Fitting a helical minibinder to a SAM domain

A patch of hydrophobic side chains bordered by charges poses an awkward problem for a binder, which has to cover the greasy middle without stranding the polar groups around it. The target here, a SAM domain-containing protein from Clupeocephala, presented such a surface, with leucines, an isoleucine and an alanine lying among acids, glutamines, a lysine and a histidine.

The target sequence was: MADLEINPKNKKQRTQLDDTAPSGLPVDENHFLSGNPAHWSVEEVCQFISSLQGCEDLASQFLSQEIDGQALMLLKEEHLMSTMNIKLGPALKICASINSLKD

The starting 69-residue minibinder was: MEEPTLESIRAIPEQYPDPEEAKRVLLEEAQEFLERLAAAGAEAEEEEASSELFPLYLEITRIVRRARS

In silico complex, binder last:
């Protein structure tokens, strides 16, 4: 334990927003992604996670765990939180986004 | 009920004396197992039984990559 207080002013909360003016229609850079997410490569899954607001930092974990599209379809919030140590907020966002793909 | 397991996939190299045949069988069995895991996950929706599919899928995928390298 550090005798130094780790400290509150050391805690940087990034609440700034990106001024993205993309088209409202989602012809995004993930457009090469197969229409069936279950066939996505590990890199395509990584790009998908990177595109989620607040989850950019997590994309490397998906890459290092070699999560491809089929693994992504099997992924549940309990895996995100317990196995990958992802916090509840991002975990729920990732799961909601994955469920949107299954529709 | 008796599905391929991580253990059964790991045992394939020991069951086949010819390394090329062992590799081919492992890749075929692993691929079928991965497809069944993906299908089971899609059908299970939110069942607790499906929570074990993800770690199995990852481990089999790693075995496949090592066999192909």
């Amino acid at each position: 334990m550090a005798d130094l207080e780790i400290n509150p002013k050391n805690k940087k909360q990034r609440t700034q927003l990106d001024d993205t003016a993309p088209s409202g229609l989602p012809v995004d850079e993930n457009h090469f992604l197969s229409g069936n997410p279950a066939h996505w490569s590990v890199e395509e899954v990584c790009q998908f996670i990177s595109s989620l607001q607040g989850c950019e930092d997590l994309a490397s974990q998906f890459l290092s765990q070699e999560i491809d599209g089929q693994a992504l379809m099997l992924l549940k919030e309990e895996h995100l939180m317990s196995t990958m140590n992802i916090k509840l907020g991002p975990a729920l966002k990732i799961c909601a986004s994955i469920n949107s793909l299954k529709d | 009920m008796e599905e391929p397991t991580l253990e059964s996939i790991r045992a394939i190299p020991e069951q086949y004396p010819d390394p090329e045949e062992a590799k081919r069988v492992l890749l075929e069995e692993a691929q079928e197992f991965l497809e069944r895991l993906a299908a089971a996950g899609a059908e299970a929706e939110e069942e607790e039984a499906s929570s074990e599919l993800f770690p199995l899928y990852l481990e089999i995928t790693r075995i496949v990559r090592r066999a192909r390298s």

No binding was measured, and every structure and outcome here came from computational prediction.

The binder began with its third helix across the site. Its Phe54 and Tyr57 covered the target's hydrophobic patch around Ala71 and Leu74, flanked by polar contacts from binder Ser51, Arg62 and Arg65. Each mutant was built on the best design so far, called the reference, and compared with it.

The A38Y and L58I mutant was predicted to bind more weakly than the reference. Binder Ala38, in the second helix, had rested against target Gln70, and Leu58, in the third, against target Ile67. The mutant had no reliable pose, so neither mutation could be blamed individually.

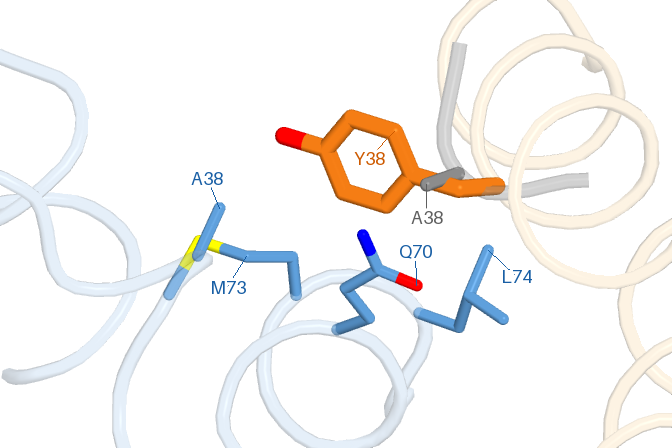
A38Y beside the target's Ala38, Gln70, Met73 and Leu74, with the old side chain gray, the new one orange and target residues blue. Each close-up shows one of several predicted models, with close polar atoms joined by dashes; the discussion ignores those that don't recur across predictions.

With E48M and P55E, predicted affinity diminished. In the binder's third helix, Glu48 had made no consistent contact, while Pro55 had leaned on target His79. The model could not place the mutant with confidence, leaving the cause open.

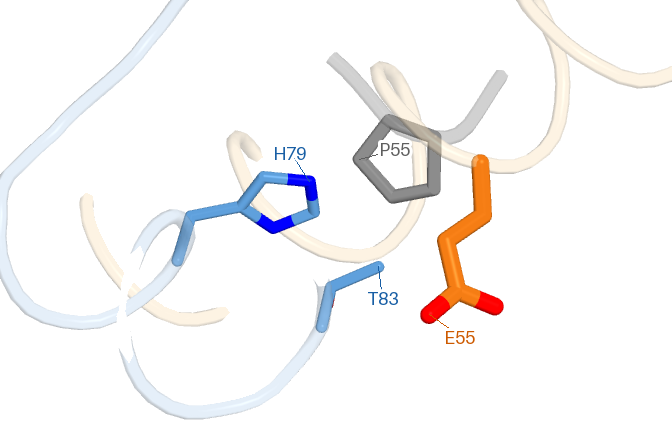
P55E with target His79 and Thr83.

F54W and R62K together were expected to make the binder less potent. Binder Phe54 had nestled among target Ile67, Ala71, Leu74, Leu75 and His79, and Arg62 had hydrogen-bonded to target Gln65. Tryptophan may have been too large, or lysine a poorer bonding partner, but no dependable pose emerged.

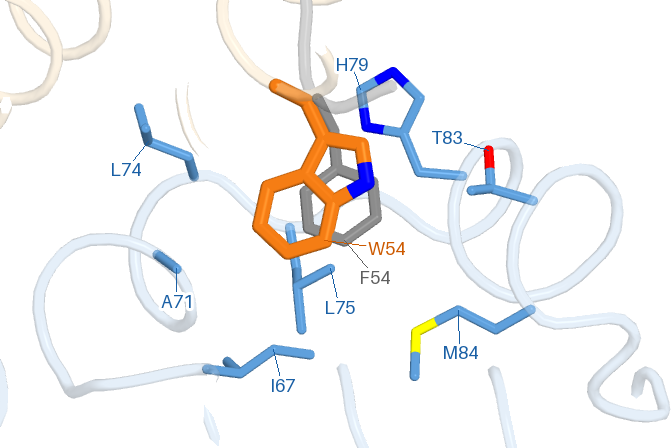
F54W among target Ile67, Ala71, Leu74, Leu75 and His79.

Introducing A38N lowered the predicted affinity. The binder's methyl group against target Gln70 became a larger, polar amide, and the pose became uncertain. This position may have had little room to spare.

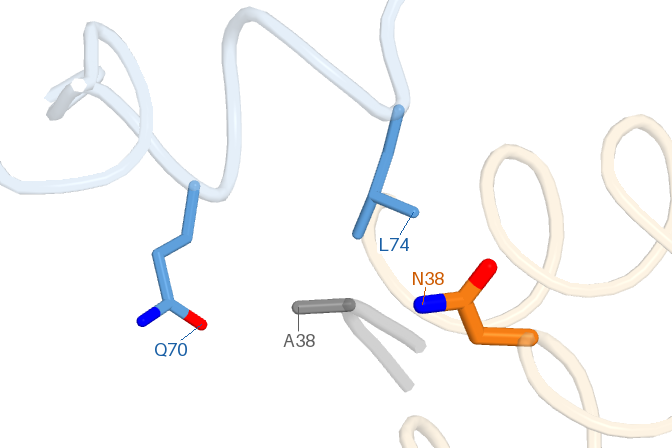
A38N laid onto the earlier design's pose, near target Gln70 and Leu74.

The T61S mutant gained a great deal of predicted affinity and became the reference. Binder Thr61, in the third helix, had lacked a stable contact, and serine only grazed target Glu66 and Asp68. Nearby, however, binder Arg62 now lay against Glu66, and Arg65 added a salt bridge to Asp68. Removing a methyl group perhaps let the arginines settle closer to this acidic loop.

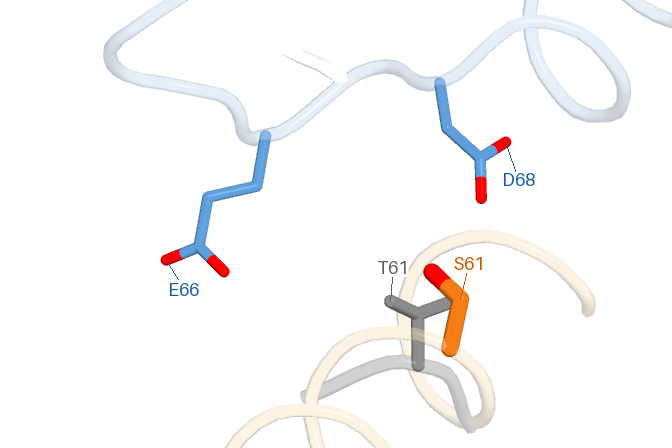
T61S beside target Glu66 and Asp68.

The Y57F and R66S mutant was predicted to bind far more weakly. Binder Tyr57 had lain across target Asp68, Gln70, Ala71 and Leu74, and Arg66 had just reached target Glu66. The pair removed a hydroxyl and a positive charge near the acidic loop, but with no trustworthy pose, their effects could not be separated.

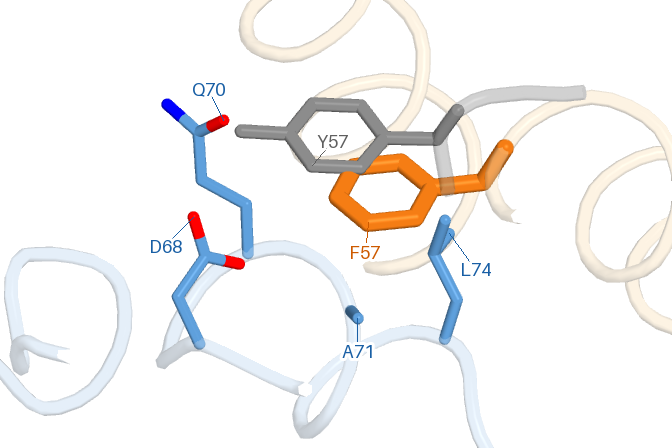
Y57F with target Asp68, Gln70, Ala71 and Leu74.

For E47I with S51W, computed affinity fell steeply. Early in the third helix, binder Glu47 had brushed target Lys76, and Ser51 had hydrogen-bonded to target Glu78 and, through a backbone bond, His79. No convincing pose remained. Two bulky hydrophobic groups plausibly suited this polar edge poorly.

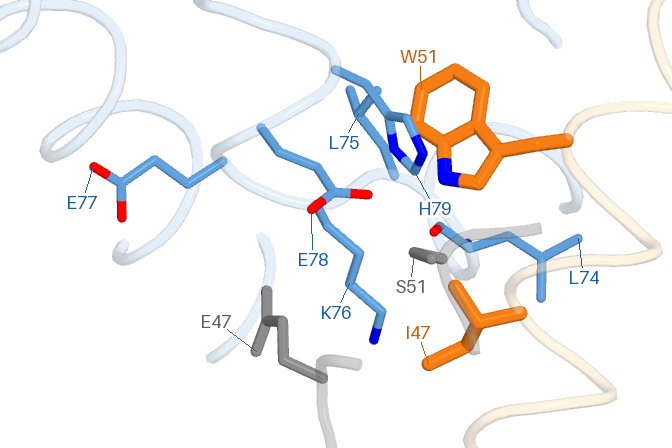
S51W and E47I laid onto the earlier design's pose, near target Lys76, Glu78 and His79.

S51V and Y57F were expected to leave the binder much less potent. Its Val51 touched target Glu78 but lacked serine's hydrogen bonds, and Phe57 kept target Gln70, Ala71 and Leu74 while releasing Asp68. Binder Ala44 and Ser50 gained backbone hydrogen bonds, but Leu53 and Pro55 lost their hold on target Leu74 and His79, apparently a poor trade.

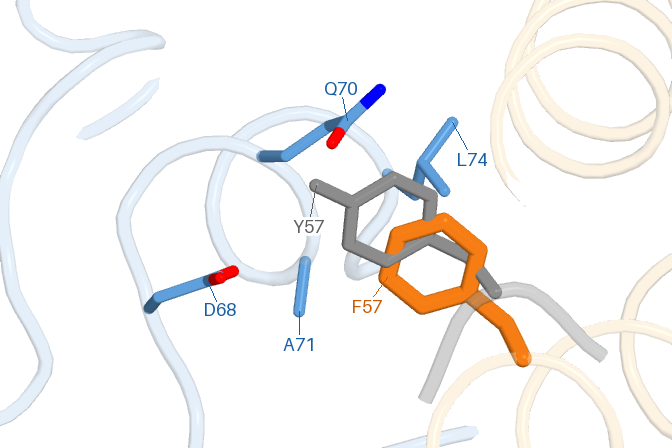
Y57F near target Asp68, Gln70, Ala71 and Leu74.

Introducing G41L and Y57F raised the predicted affinity, and both were carried forward. Binder Gly41, in the second helix, had scarcely reached target Leu74, whereas leucine packed against it. Phe57 again held target Gln70, Ala71 and Leu74. Binder Ala44 gained a backbone hydrogen bond to target Lys76 and Glu47 moved against target Glu78, while Ser51 lost its hydrogen bonds and Ala38 eased off target Gln70. Better burial of Leu74 was a plausible explanation, though G41L was never tested alone.

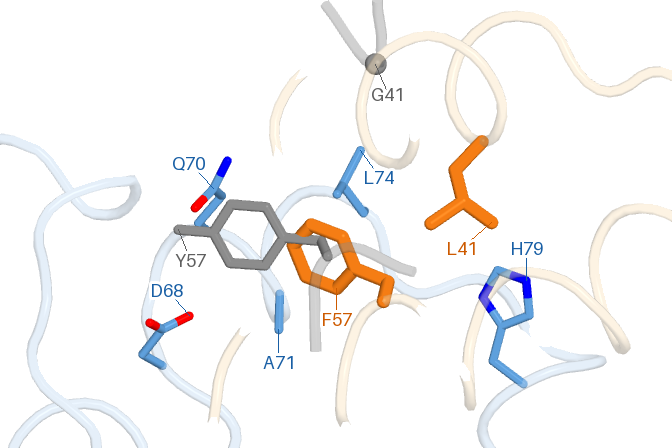
Y57F and G41L with target Gln70, Ala71, Leu74 and His79.

The A38I mutant lost affinity in the model. Isoleucine pressed on target Gln70 and Leu74, which alanine now only skimmed, and binder Arg65 gained a bond to the backbone of target Glu66. But binder Leu41 came off Leu74, Phe54 came off target Ile67, and Ala44 lost its bond to target Lys76. As with tyrosine and asparagine, extra bulk seemed unwelcome here.

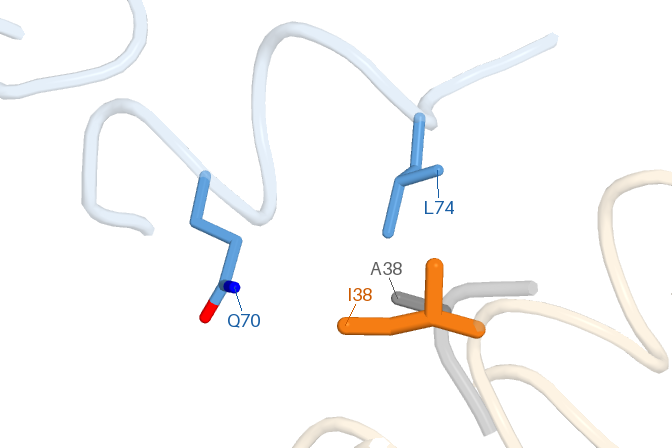
A38I against target Gln70 and Leu74.

The S50V mutant was predicted to bind much more weakly. Binder Ser50, in the third helix, had made side-chain and backbone hydrogen bonds with target His79, and valine merely rested against it. Binder Phe54 also shifted from target Ile67 toward Ala71. The serine hydroxyl probably helped fix the helix in place.

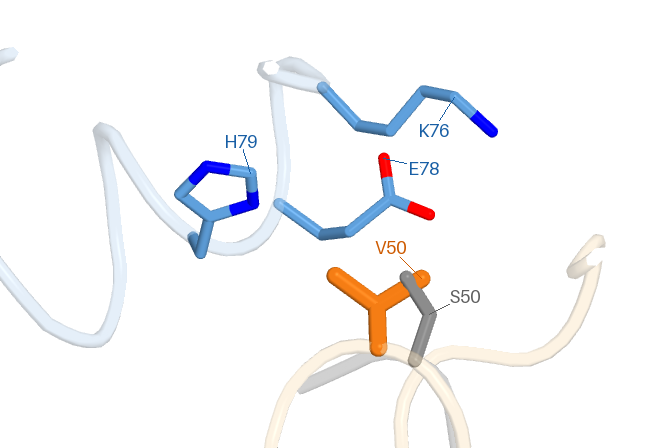
S50V with target Lys76, Glu78 and His79.

With S51V and P55E, predicted affinity improved, making this mutant the reference. Binder Ser51 and Pro55 had by now been only loosely engaged. Val51 packed against target Glu78 and Ser82, and Glu55 reached target Thr83 and hydrogen-bonded to it. Binder Ser50 added a bond to Glu78, Ala38 met target Leu74, and Leu41 took over from Ala44 the backbone bond to target Lys76. Both mutations had appeared in unsuccessful pairs, so context evidently mattered. This time, valine had no serine hydrogen bonds to displace.

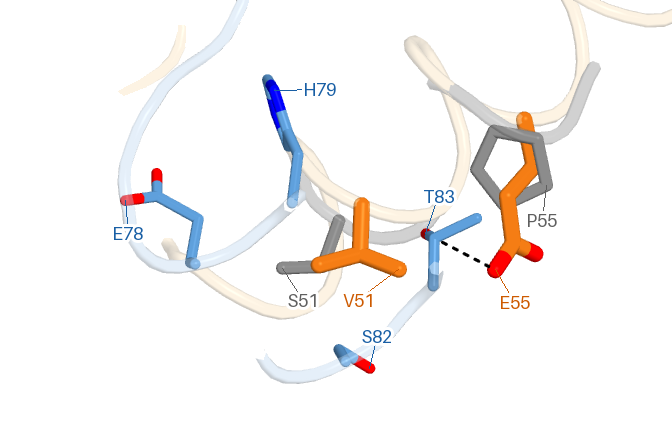
S51V and P55E with target Glu78, His79, Ser82 and Thr83.

E47F was expected to render the binder far less potent. Its Glu47 had sat against target Glu78, and removing that like-charge pairing might have seemed helpful, yet the mutant had no reliable pose. The contacts did not explain the loss.

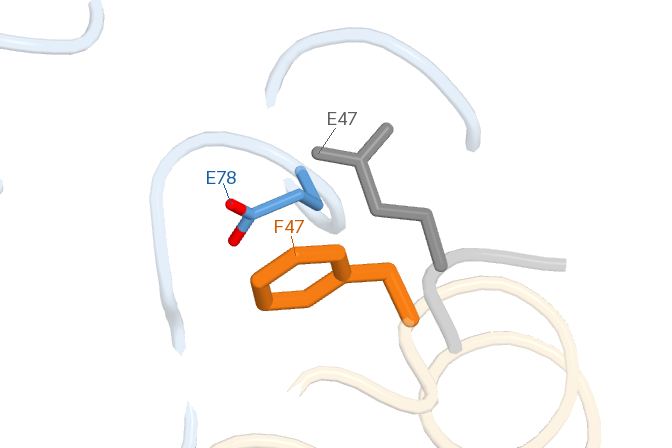
E47F beside target Glu78.

Introducing S50Y and R62H sharply lowered the predicted affinity. Binder Tyr50 leaned on target Lys76 and His79 without serine's hydrogen bonds to Glu78 and His79. His62 still touched target Glu66 but lacked arginine's bonds to Gln65. Binder Val51 lost its packing too, and Leu41 its backbone bond. Both ends of the interface had shed hydrogen bonds, so either mutation could have been responsible.

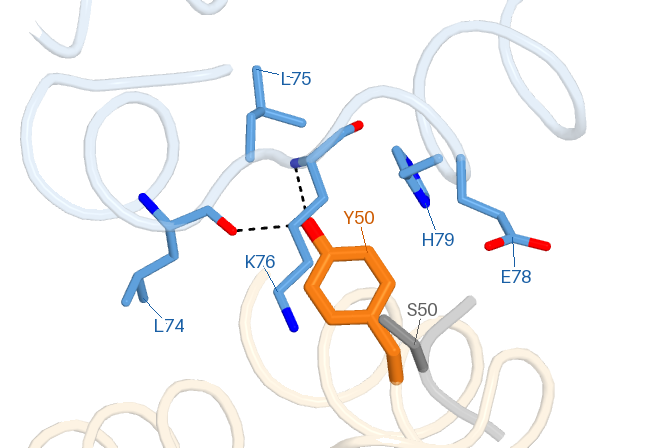
S50Y among target Leu74, Leu75, Lys76, Glu78 and His79.

The F54A mutant lost much of its predicted affinity. The binder's ring had filled the space between target Ala71, Leu75 and His79, and without it the model found no convincing placement. A methyl group presumably left the hydrophobic center unfilled.

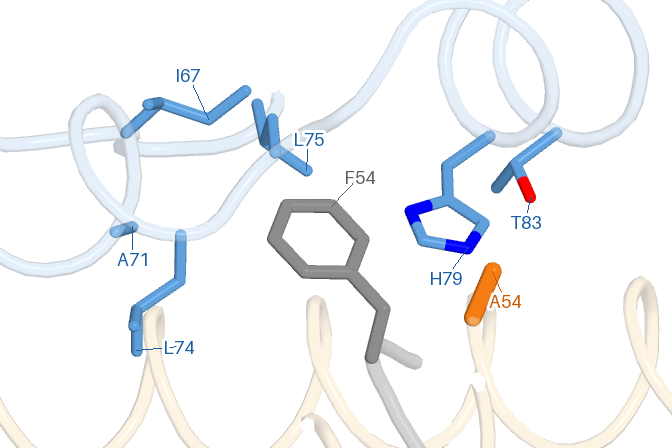
F54A with target Ile67, Ala71, Leu75 and His79.

The F57Y mutant was predicted to bind on par with the reference, which kept phenylalanine. Tyrosine held target Ala71 and Leu74, though no longer Gln70. The hydroxyl seemed to matter little in this background, hinting that the earlier gain had owed more to binder Leu41 than to Phe57.

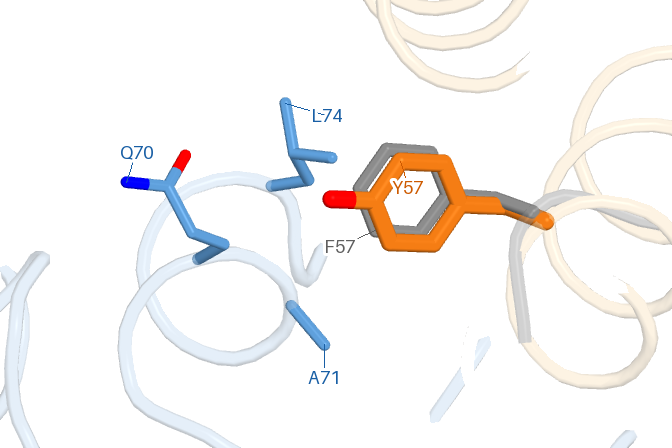
F57Y with target Gln70, Ala71 and Leu74.

For A44G with E47H, computed affinity diminished greatly. Binder Ala44, in the loop before the third helix, gave up a faint touch on target Lys76. His47 replaced the like-charge pairing with a hydrogen bond to target Glu78, while binder Ser50 stopped packing on that residue. These contacts hardly accounted for so large a drop, although glycine may have loosened the loop.

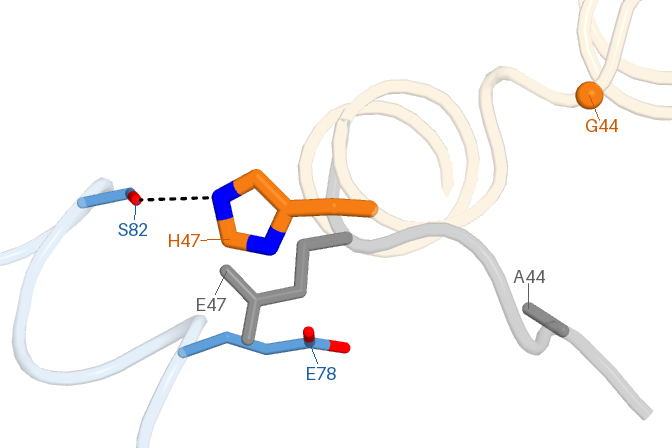
E47H and A44G near target Glu78 and Ser82.

L41Q and F57L were expected to make the binder much less potent. Its Gln41 bonded to the backbone of target Leu74 and touched His79, but lost leucine's packing on Leu74 and the bond to Lys76. Leu57 reached only target Ala71, and binder Ser50 stopped packing on target Glu78. Together the mutations uncovered Leu74, a likely reason for the loss.

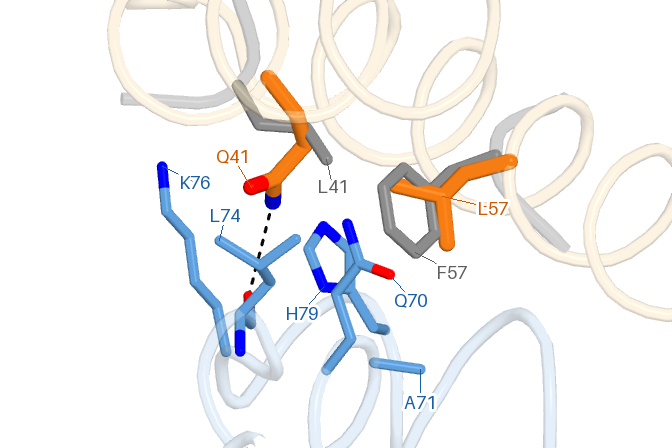
L41Q and F57L with target Gln70, Ala71, Leu74, Lys76 and His79.

The best design overall was therefore the reference established by S51V and P55E, which also carried T61S, G41L and Y57F. It had a confidently modelled interface and was predicted to bind far better than the start.

Its sequence was: MEEPTLESIRAIPEQYPDPEEAKRVLLEEAQEFLERLAAALAEAEEEEASVELFELFLEISRIVRRARS

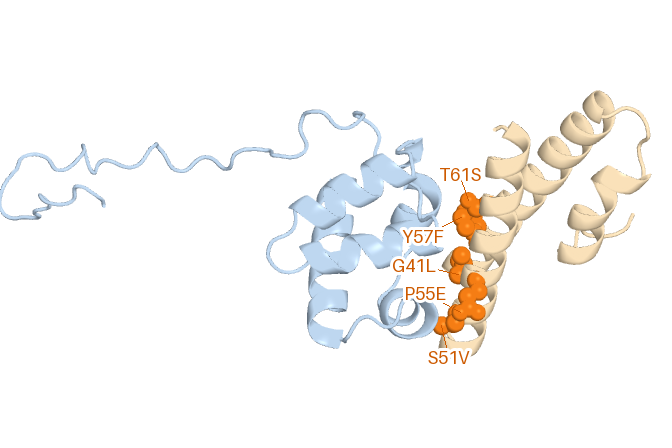
The whole final complex, with the target pale blue, the binder pale orange and side chains that differ from the start as orange spheres.

The predictions favored a well-covered hydrophobic center. Binder Phe54 sat against target Ala71, Leu75 and His79, with Leu58 on target Ile67. Target Leu74 was best covered by an aromatic ring at binder position 57, either phenylalanine or tyrosine, together with leucine at 41 and a small alanine at 38.

Toward the target's acidic loop, the models favored binder Arg62, Arg65 and Arg66 facing Gln65, Glu66 and Asp68, with a small serine at binder position 61. At the other edge, they favored binder Ser50 hydrogen-bonding to target Glu78 and His79, and, as a pair in this setting, Val51 against target Glu78 and Ser82 with Glu55 reaching target Thr83.

The changes to avoid, by these predictions, were enlarging binder Ala38, shrinking Phe54, replacing Ser50 with a bulkier residue and stripping the cover from target Leu74. Binder Glu47 was also best left alone, since every mutant that replaced it fared far worse despite its nearness to another acid.